# Redesigning a minibinder for glutathione transferase

Glutathione transferase is a detoxification enzyme that attaches glutathione to reactive compounds. The site addressed here combines helices, loops and a little strand, with hydrophobic side chains interspersed among polar and charged ones.

Target sequence: MAGKPKLHYFNGRGRMESIRWLLAAAGVEFEEKFIETREDWDRIRKDGSLMYQQVPMVEIDGMKLVQTRAIINYIANKHNLYGKDMKERALIDMYVEGVADLNEMTIVFPVHPPGVKETKLSEIKDKAKNRYFPAFEKVLKSHGQDYLVGNKLSKADILLVELLYNVEELDPSAITSFPLLKALKNRISSLPTVKKFLQPGSPRKPYTDKKSVEEMKKTFA

Starting binder, 66 residues: MNRMSPDEAEQLLVYLLIYLGSEGSTEEAEEILEDFVDEIGDDDDDDDLRELIEEARDYIDDFKRR

Modelled complex:
Amino acid sequence: MAGKPKLHYFNGRGRMESIRWLLAAAGVEFEEKFIETREDWDRIRKDGSLMYQQVPMVEIDGMKLVQTRAIINYIANKHNLYGKDMKERALIDMYVEGVADLNEMTIVFPVHPPGVKETKLSEIKDKAKNRYFPAFEKVLKSHGQDYLVGNKLSKADILLVELLYNVEELDPSAITSFPLLKALKNRISSLPTVKKFLQPGSPRKPYTDKKSVEEMKKTFA
Amino acid sequence: MNRMSPDEAEQLLVYLLIYLGSEGSTEEAEEILEDFVDEIGDDDDDDDLRELIEEARDYIDDFKRR
């Protein structure tokens, strides 16, 4: 029996969350090995598993892959979530780059000190409402289909919907003026694999909160 | 100028270290640390806080050399 993918990361959402979303949406069960102590962190950095001394790292199909984007691309291609030809893949990549740019701001947001958080939140809200969400709404309107590319589920749909959930945690009104994005979010959320992932008890991580911080402190204590 | 509690300062330092370990850029980490230092202000009576800032600088330097 082939082994499950094994995810190596801190015990939190971070960059691994996109990988969790993608694996879940593909119906793939996975294991997680959390880096919970400084000793854990020092060990994995020294044992040669981390090509660039950073995580995420995923053990999958006999490989130890690093770099979030490379891992996502491998999984998406393996599970037919990456378009049918070079033109579709180019569009999927173009959309994923935009999703990743805004999602980066949501990943970094809790890292900022309190005094600048209001400014950073305003930047996230502005870019969502005035740059990225209108662009994706326009894509969906332009063809009237259920998915961003090729009338078929791809990593672009899954990662956009993850982004929508992430931005809505910071601004609950973020997509009220984007009915096609709301419809896409509902459609992807209703897929049996994703619906299961959205339930309590799944591998899905909460936004960074006080309890998550207490666990992460052990890594650098 | 806001004064953070020692617990808040440790929390933010942990976030910064996690960020660097998870594909974070040293340039952005330096900017965040500068914002952090600016919020603490010039209260040089808190040795624990100063030590945490030095640990953060050393950690960032480690990533820059690799």

Each variant modifies the incumbent, the best design so far, and is compared with it. Replacements are always in the binder. All structures and effects are computed, not measured, with each outcome reflecting how a predicted interface is rated.

## L12→Y

What does tyrosine do in place of this helix 1 leucine?

Prediction: binding is essentially unchanged. Leucine rests against target P113. The larger ring also reaches target H112 and P114 and hydrogen bonds to K117, yet the extra contact brings no clear advantage. The starting design remains the incumbent.

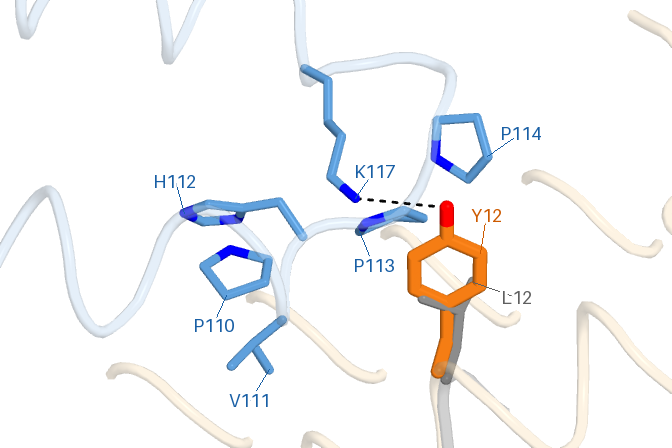
L12→Y near target H112, P113, P114 and K117, with the old side chain gray, the new one orange and target residues blue. Throughout, dashed lines are the polar contacts of just the one model drawn; the text follows the consensus of the predictions, so the two can differ.

## E10→W and Y19→L

What if helix 1 gains one aromatic ring and loses another?

Prediction: the variant binds more weakly and is dropped. Tryptophan lies against target K217 and A221 but cannot keep glutamate's salt bridge to K217. Leucine retains tyrosine's contact with target V108 and adds V111. A poorly suited tryptophan or the missing tyrosine could be responsible.

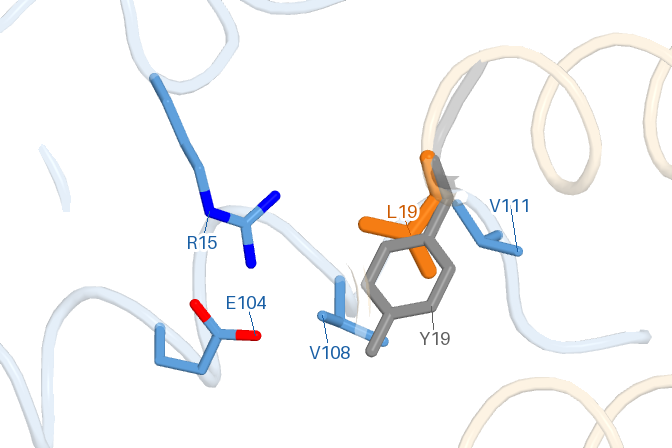
Y19→L beside target E104, V108 and V111.

## E10→K and E28→D

How do a charge reversal in helix 1 and a shorter acid in helix 2 fare?

Prediction: binding stays about level, so neither is kept. Lysine loses the salt bridge to target K217, and aspartate withdraws from target V108 and H112, which glutamate only grazed. Binder Y59 also leaves target F220. These contacts appear dispensable.

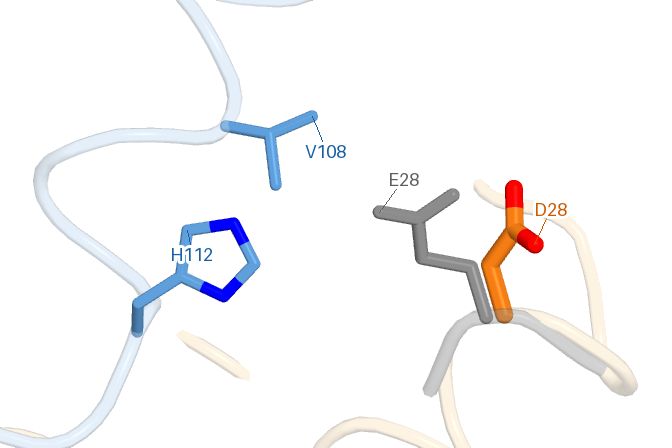
E28→D with target V108 and H112.

## L20→E and R66→E

What follows from placing glutamates in helix 1 and at the binder's tail?

Prediction: binding is much weaker, and the incumbent stands. E66 replaces a like-charge encounter with target R45 by a salt bridge, but binder D62 loses its own bridge to R45, and arginine's hydrogen bond to target Q53 disappears. Position 20 keeps its backbone bond to target Q54. Putting a charge where leucine was may be costly, though the pair leaves this unresolved.

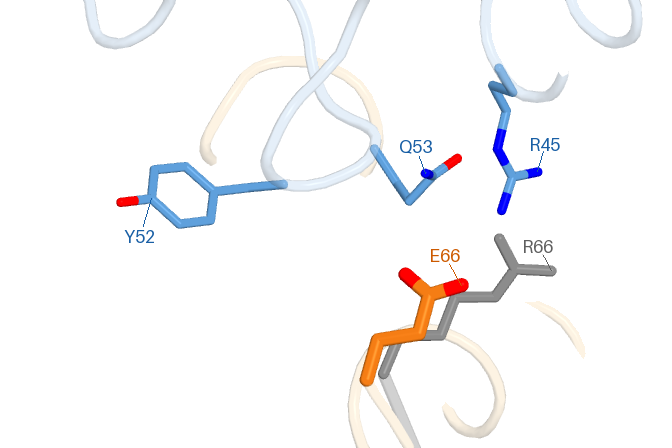
R66→E near target R45, Y52 and Q53.

## I18→M

Does a flexible methionine in helix 1 differ from a branched isoleucine?

Prediction: the two bind about equally well. Both nestle against target F10, M216 and F220, a greasy patch that seems to accept either shape. Isoleucine stays.

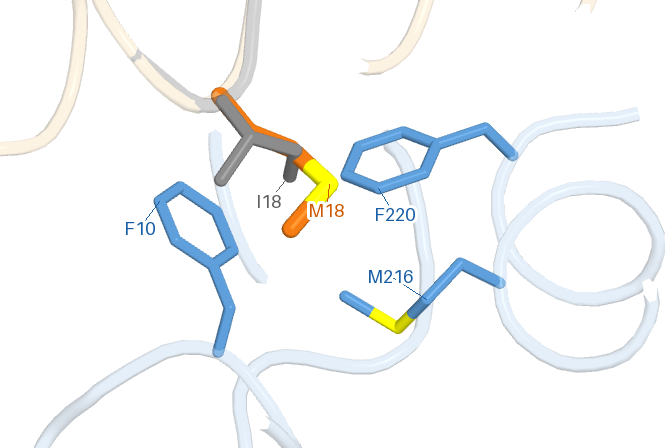
I18→M among target F10, M216 and F220.

## L12→Y and Y15→L

What happens when leucine and tyrosine trade places in helix 1?

Prediction: this variant binds more tightly and becomes the incumbent. Y12 extends from target P113 to H112 and P114. L15 keeps target V111 and V213 while giving up P110 and T208. Since L12→Y alone was neutral, the gain probably needs Y15→L, by itself or alongside Y12. A compact hydrocarbon may fit these valines more comfortably than a ring.

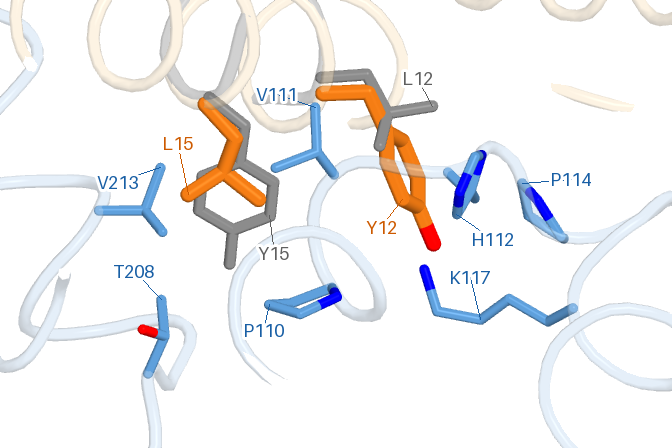
L12→Y and Y15→L with target P110, V111, H112, P114 and V213.

## S22→Y and E39→M

Can helix 1 take a tyrosine while helix 2 takes a methionine?

Prediction: the result is a far weaker binder, and it is discarded. In the incumbent, S22 sits against target Y9 and bonds through its backbone to target R15, while E39 hydrogen bonds to the backbone of target G115. Crowding at position 22 or loss of that polar anchor is plausible, but the variant cannot be placed reliably enough to read its contacts.

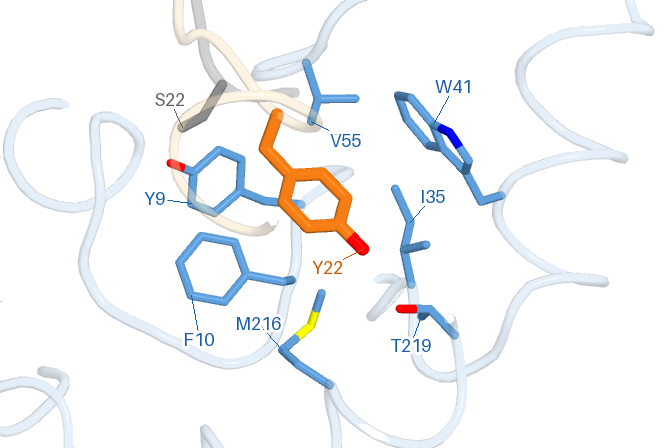
S22→Y with target Y9, F10, W41 and V55.

## F36→I

What comes of trading a helix 2 ring for a branched chain?

Prediction: binding is stronger, and I36 is carried forward. Both side chains touch target P113, so that contact does not explain the gain. Elsewhere, binder Q11 gains a hydrogen bond to target E214 and binder Y12 reaches target V111, while binder G24 loses its bond to target Q54. The smaller residue may let the helices settle differently.

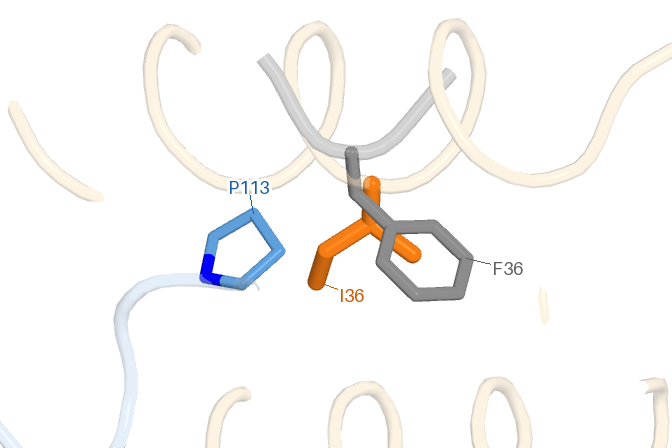
F36→I beside target P113.

## E10→K and I32→M

How does lysine in helix 1 combine with methionine in helix 2?

Prediction: the pair binds more weakly and is set aside. K10 again loses target K217. M32 adds target V108 to isoleucine's contacts with V111 and H112, but binder L16 comes away from V111. Because K10 was tolerated in an earlier pairing, suspicion leans toward methionine disturbing the local packing.

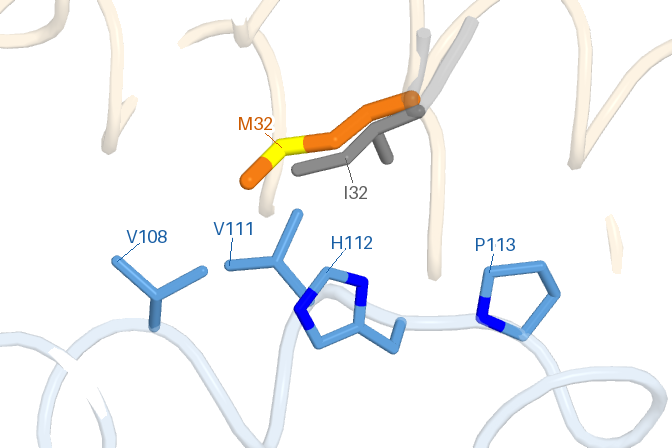
I32→M near target V108, V111 and H112.

## I18→M again

Does this helix 1 replacement behave differently in the current incumbent?

Prediction: there is no appreciable change in binding. Methionine keeps target F10, M216 and F220 and now reaches T219 too, without evident benefit. I18 is retained.

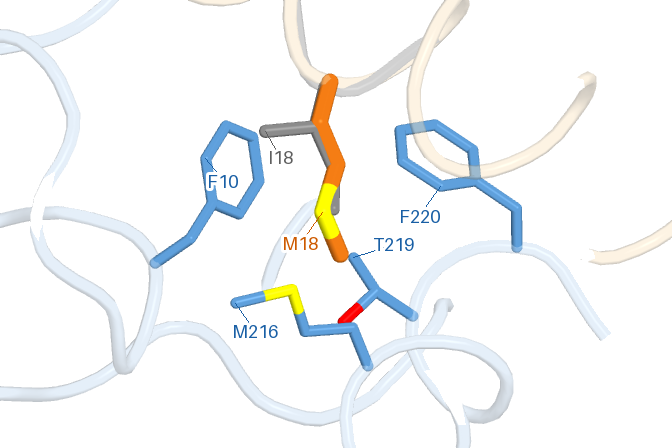
I18→M with target F10, M216, T219 and F220.

## L15→R and G21→A

What do an arginine and an extra methyl group do to helix 1?

Prediction: binding is comparable, leaving the incumbent in place. Arginine's long stem preserves leucine's contacts with target V111 and V213. It also hydrogen bonds to the backbone of target P110, but brings positive charge near K117. Alanine adds packing against target F10 and W41. Gains and costs may cancel, or both changes may be neutral.

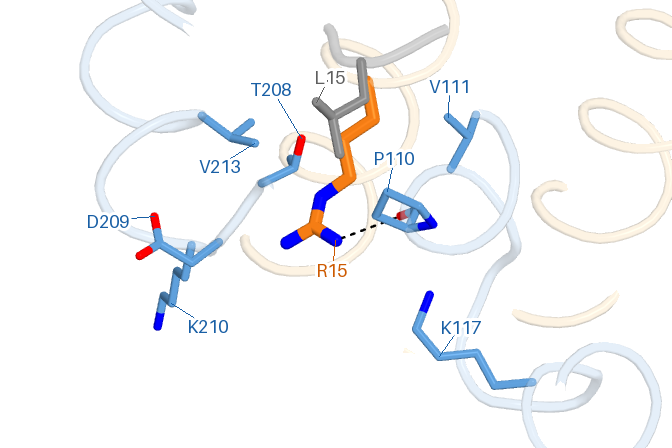
L15→R near target P110, V111, K117 and V213.

## V14→A and E39→K

What is the effect of trimming helix 1 and reversing a charge in helix 2?

Prediction: binding is weaker, so both are rejected. Alanine still touches target K217 but no longer reaches F220. Lysine merely brushes target P113, P114 and G115, and cannot accept a backbone hydrogen bond from G115 as glutamate does. Either loss could matter.

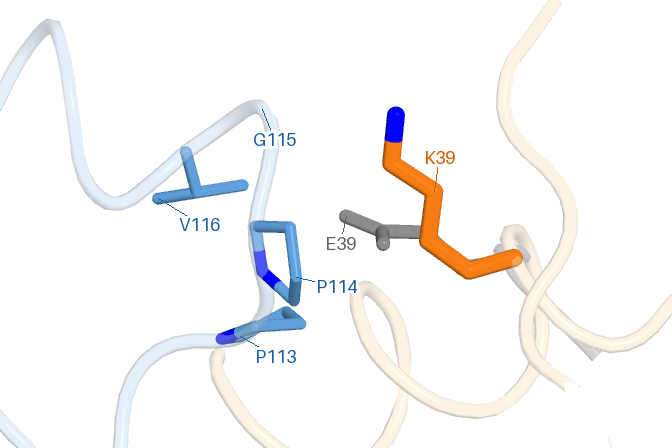
E39→K beside target P113, P114, G115 and V116.

## Y59→I

How does isoleucine compare with tyrosine in helix 3?

Prediction: the variant binds about as well as the incumbent. Tyrosine packs against target W41 and hydrogen bonds to it, whereas isoleucine makes no lasting contact. That interaction seems to contribute little, and Y59 stays.

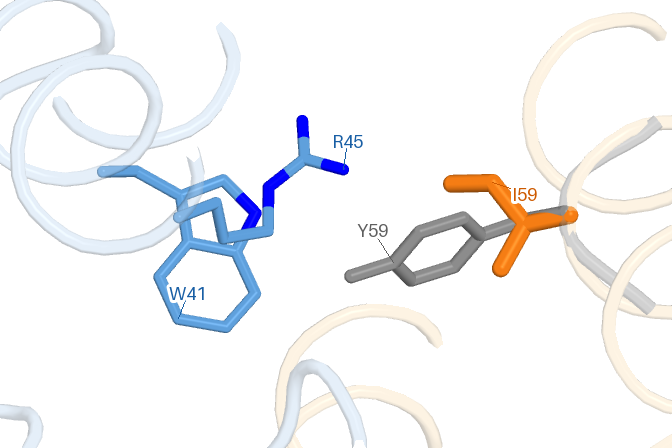
Y59→I with target W41 and R45.

## L15→A and L16→V

What if neighboring leucines in helix 1 both shrink?

Prediction: this is a weaker binder, and both leucines remain. L15 contacted target V111 and V213, and L16 also met V111. Their shorter replacements only skim the surface, and binder Q11 loses its bond to target E214. Thinner hydrophobic coverage of V111 is a likely cause, though the replacements were not tried separately.

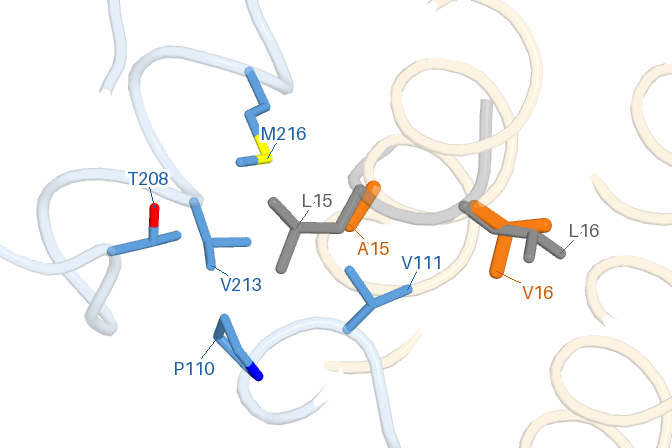
L15→A and L16→V near target V111, V213 and M216.

## Q11→K

Does a positive charge at this helix 1 position matter?

Prediction: binding hardly moves, and glutamine is kept. Lysine maintains contact with target V213 but loses K217 and the hydrogen bond to E214. That bond therefore looks nonessential, despite appearing with the F36→I gain.

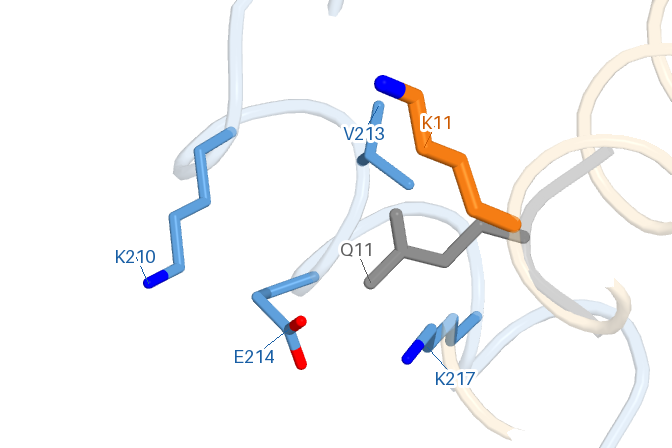
Q11→K with target V213, E214 and K217.

## G21→A and E23→G

What happens when helix 1 gains a methyl and the following loop loses a side chain?

Prediction: the variant binds more tightly and takes over as incumbent. A21 packs against target F10 and W41, preserving the backbone bond to V55. G23 gives up glutamate's contacts with target R15, P56, Q67 and T68. New hydrogen bonds join binder Y19, S22 and E28 to target E104, Y9 and H112, respectively.

Alanine may fill a small gap, while glycine may relax the loop or spare the cost of burying an acid. G21→A brought no net gain alongside L15→R, and neither replacement was tried alone, so the credit belongs to the pair.

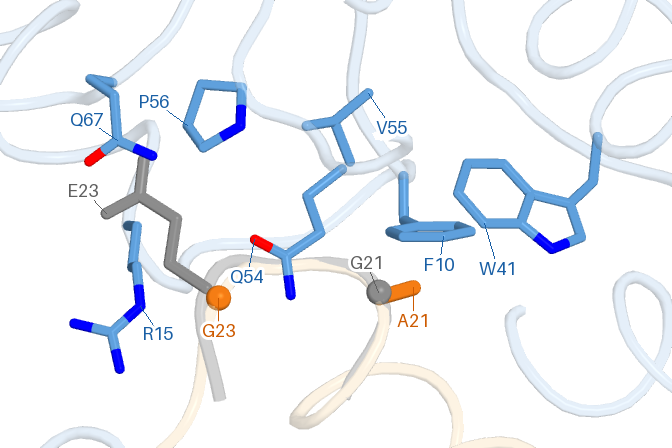
G21→A and E23→G with target F10, R15, W41, V55, P56 and Q67.

## E10→S and A21→V

How does helix 1 respond to a smaller polar residue and a larger nonpolar one?

Prediction: binding is much the same, and neither is adopted. Serine substitutes a hydrogen bond for the salt bridge to target K217. Valine keeps alanine's contacts with target F10, W41 and V55, suggesting room for a little more bulk.

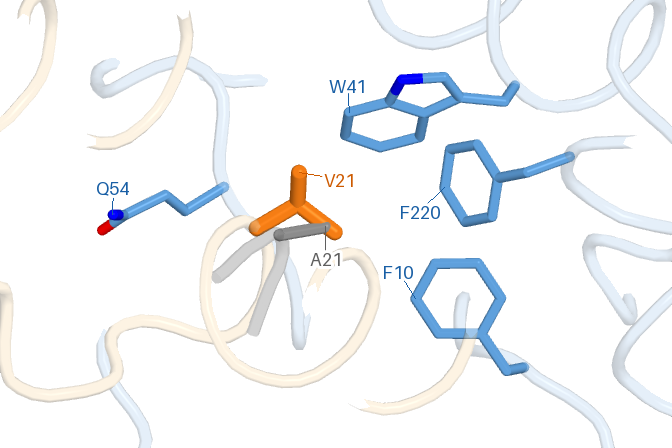
A21→V near target F10, W41 and F220.

## Q11→Y and I18→V

What does a new ring paired with a shorter branch do in helix 1?

Prediction: binding is effectively unaltered, so the incumbent holds. Y11 lies against target K210 and V213, abandoning E214 and K217. V18 still reaches target F10, M216 and F220, while binder V14 shifts from F220 toward V213 and M216. The packing seems to adjust at little cost.

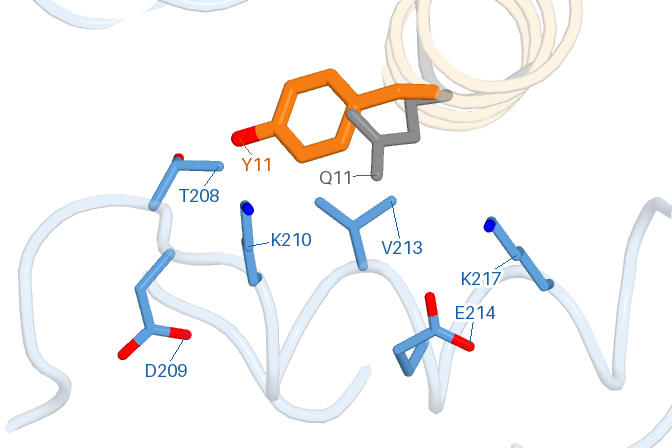
Q11→Y with target K210, V213, E214 and K217.

## The final design

The best design carries L12→Y, Y15→L, G21→A, E23→G and F36→I. It is predicted to bind far more tightly than the starting design, with a confidently modelled interface.

Final sequence: MNRMSPDEAEQYLVLLLIYLASGGSTEEAEEILEDIVDEIGDDDDDDDLRELIEEARDYIDDFKRR

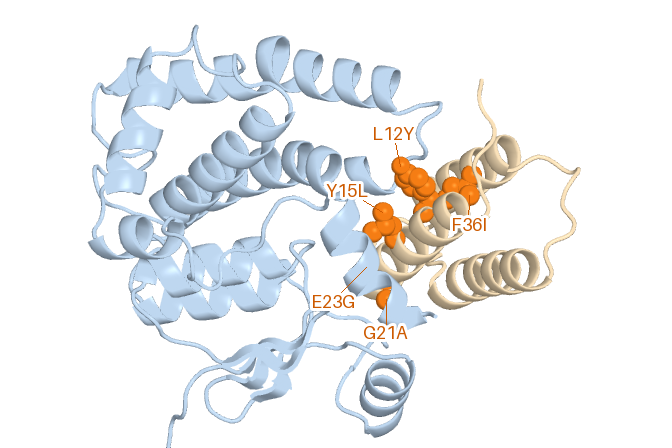
The final complex, with the target pale blue, the binder pale orange and side chains that differ from the start as orange spheres.

## What this target wants

The predictions favor a hydrophobic face on helix 1. Binder V14, L17 and I18 cover target F220, with position 18 also meeting F10 and M216 and tolerating methionine or valine. Positions 15 and 16 appear to need enough aliphatic length to cover target V111. Along the target's V111 to G115 stretch, the favored arrangement is binder Y12, branched I32 and I36, and E39 as a hydrogen bond acceptor.

Near target Y9, F10 and W41, the models favor small residues: alanine or valine at binder position 21, serine at 22 and glycine at 23, with Y19 bonding to target E104 nearby. Binder positions 10, 11 and 59 look more permissive.

The predictions argue against shrinking both L15 and L16. They also counsel caution with glutamate at 20 and 66, tyrosine at 22, methionine at 32, alanine at 14, and losing Y19 or E39, although all this evidence comes from paired replacements. Overall, they appear to reward a comfortable fit more than additional contacts.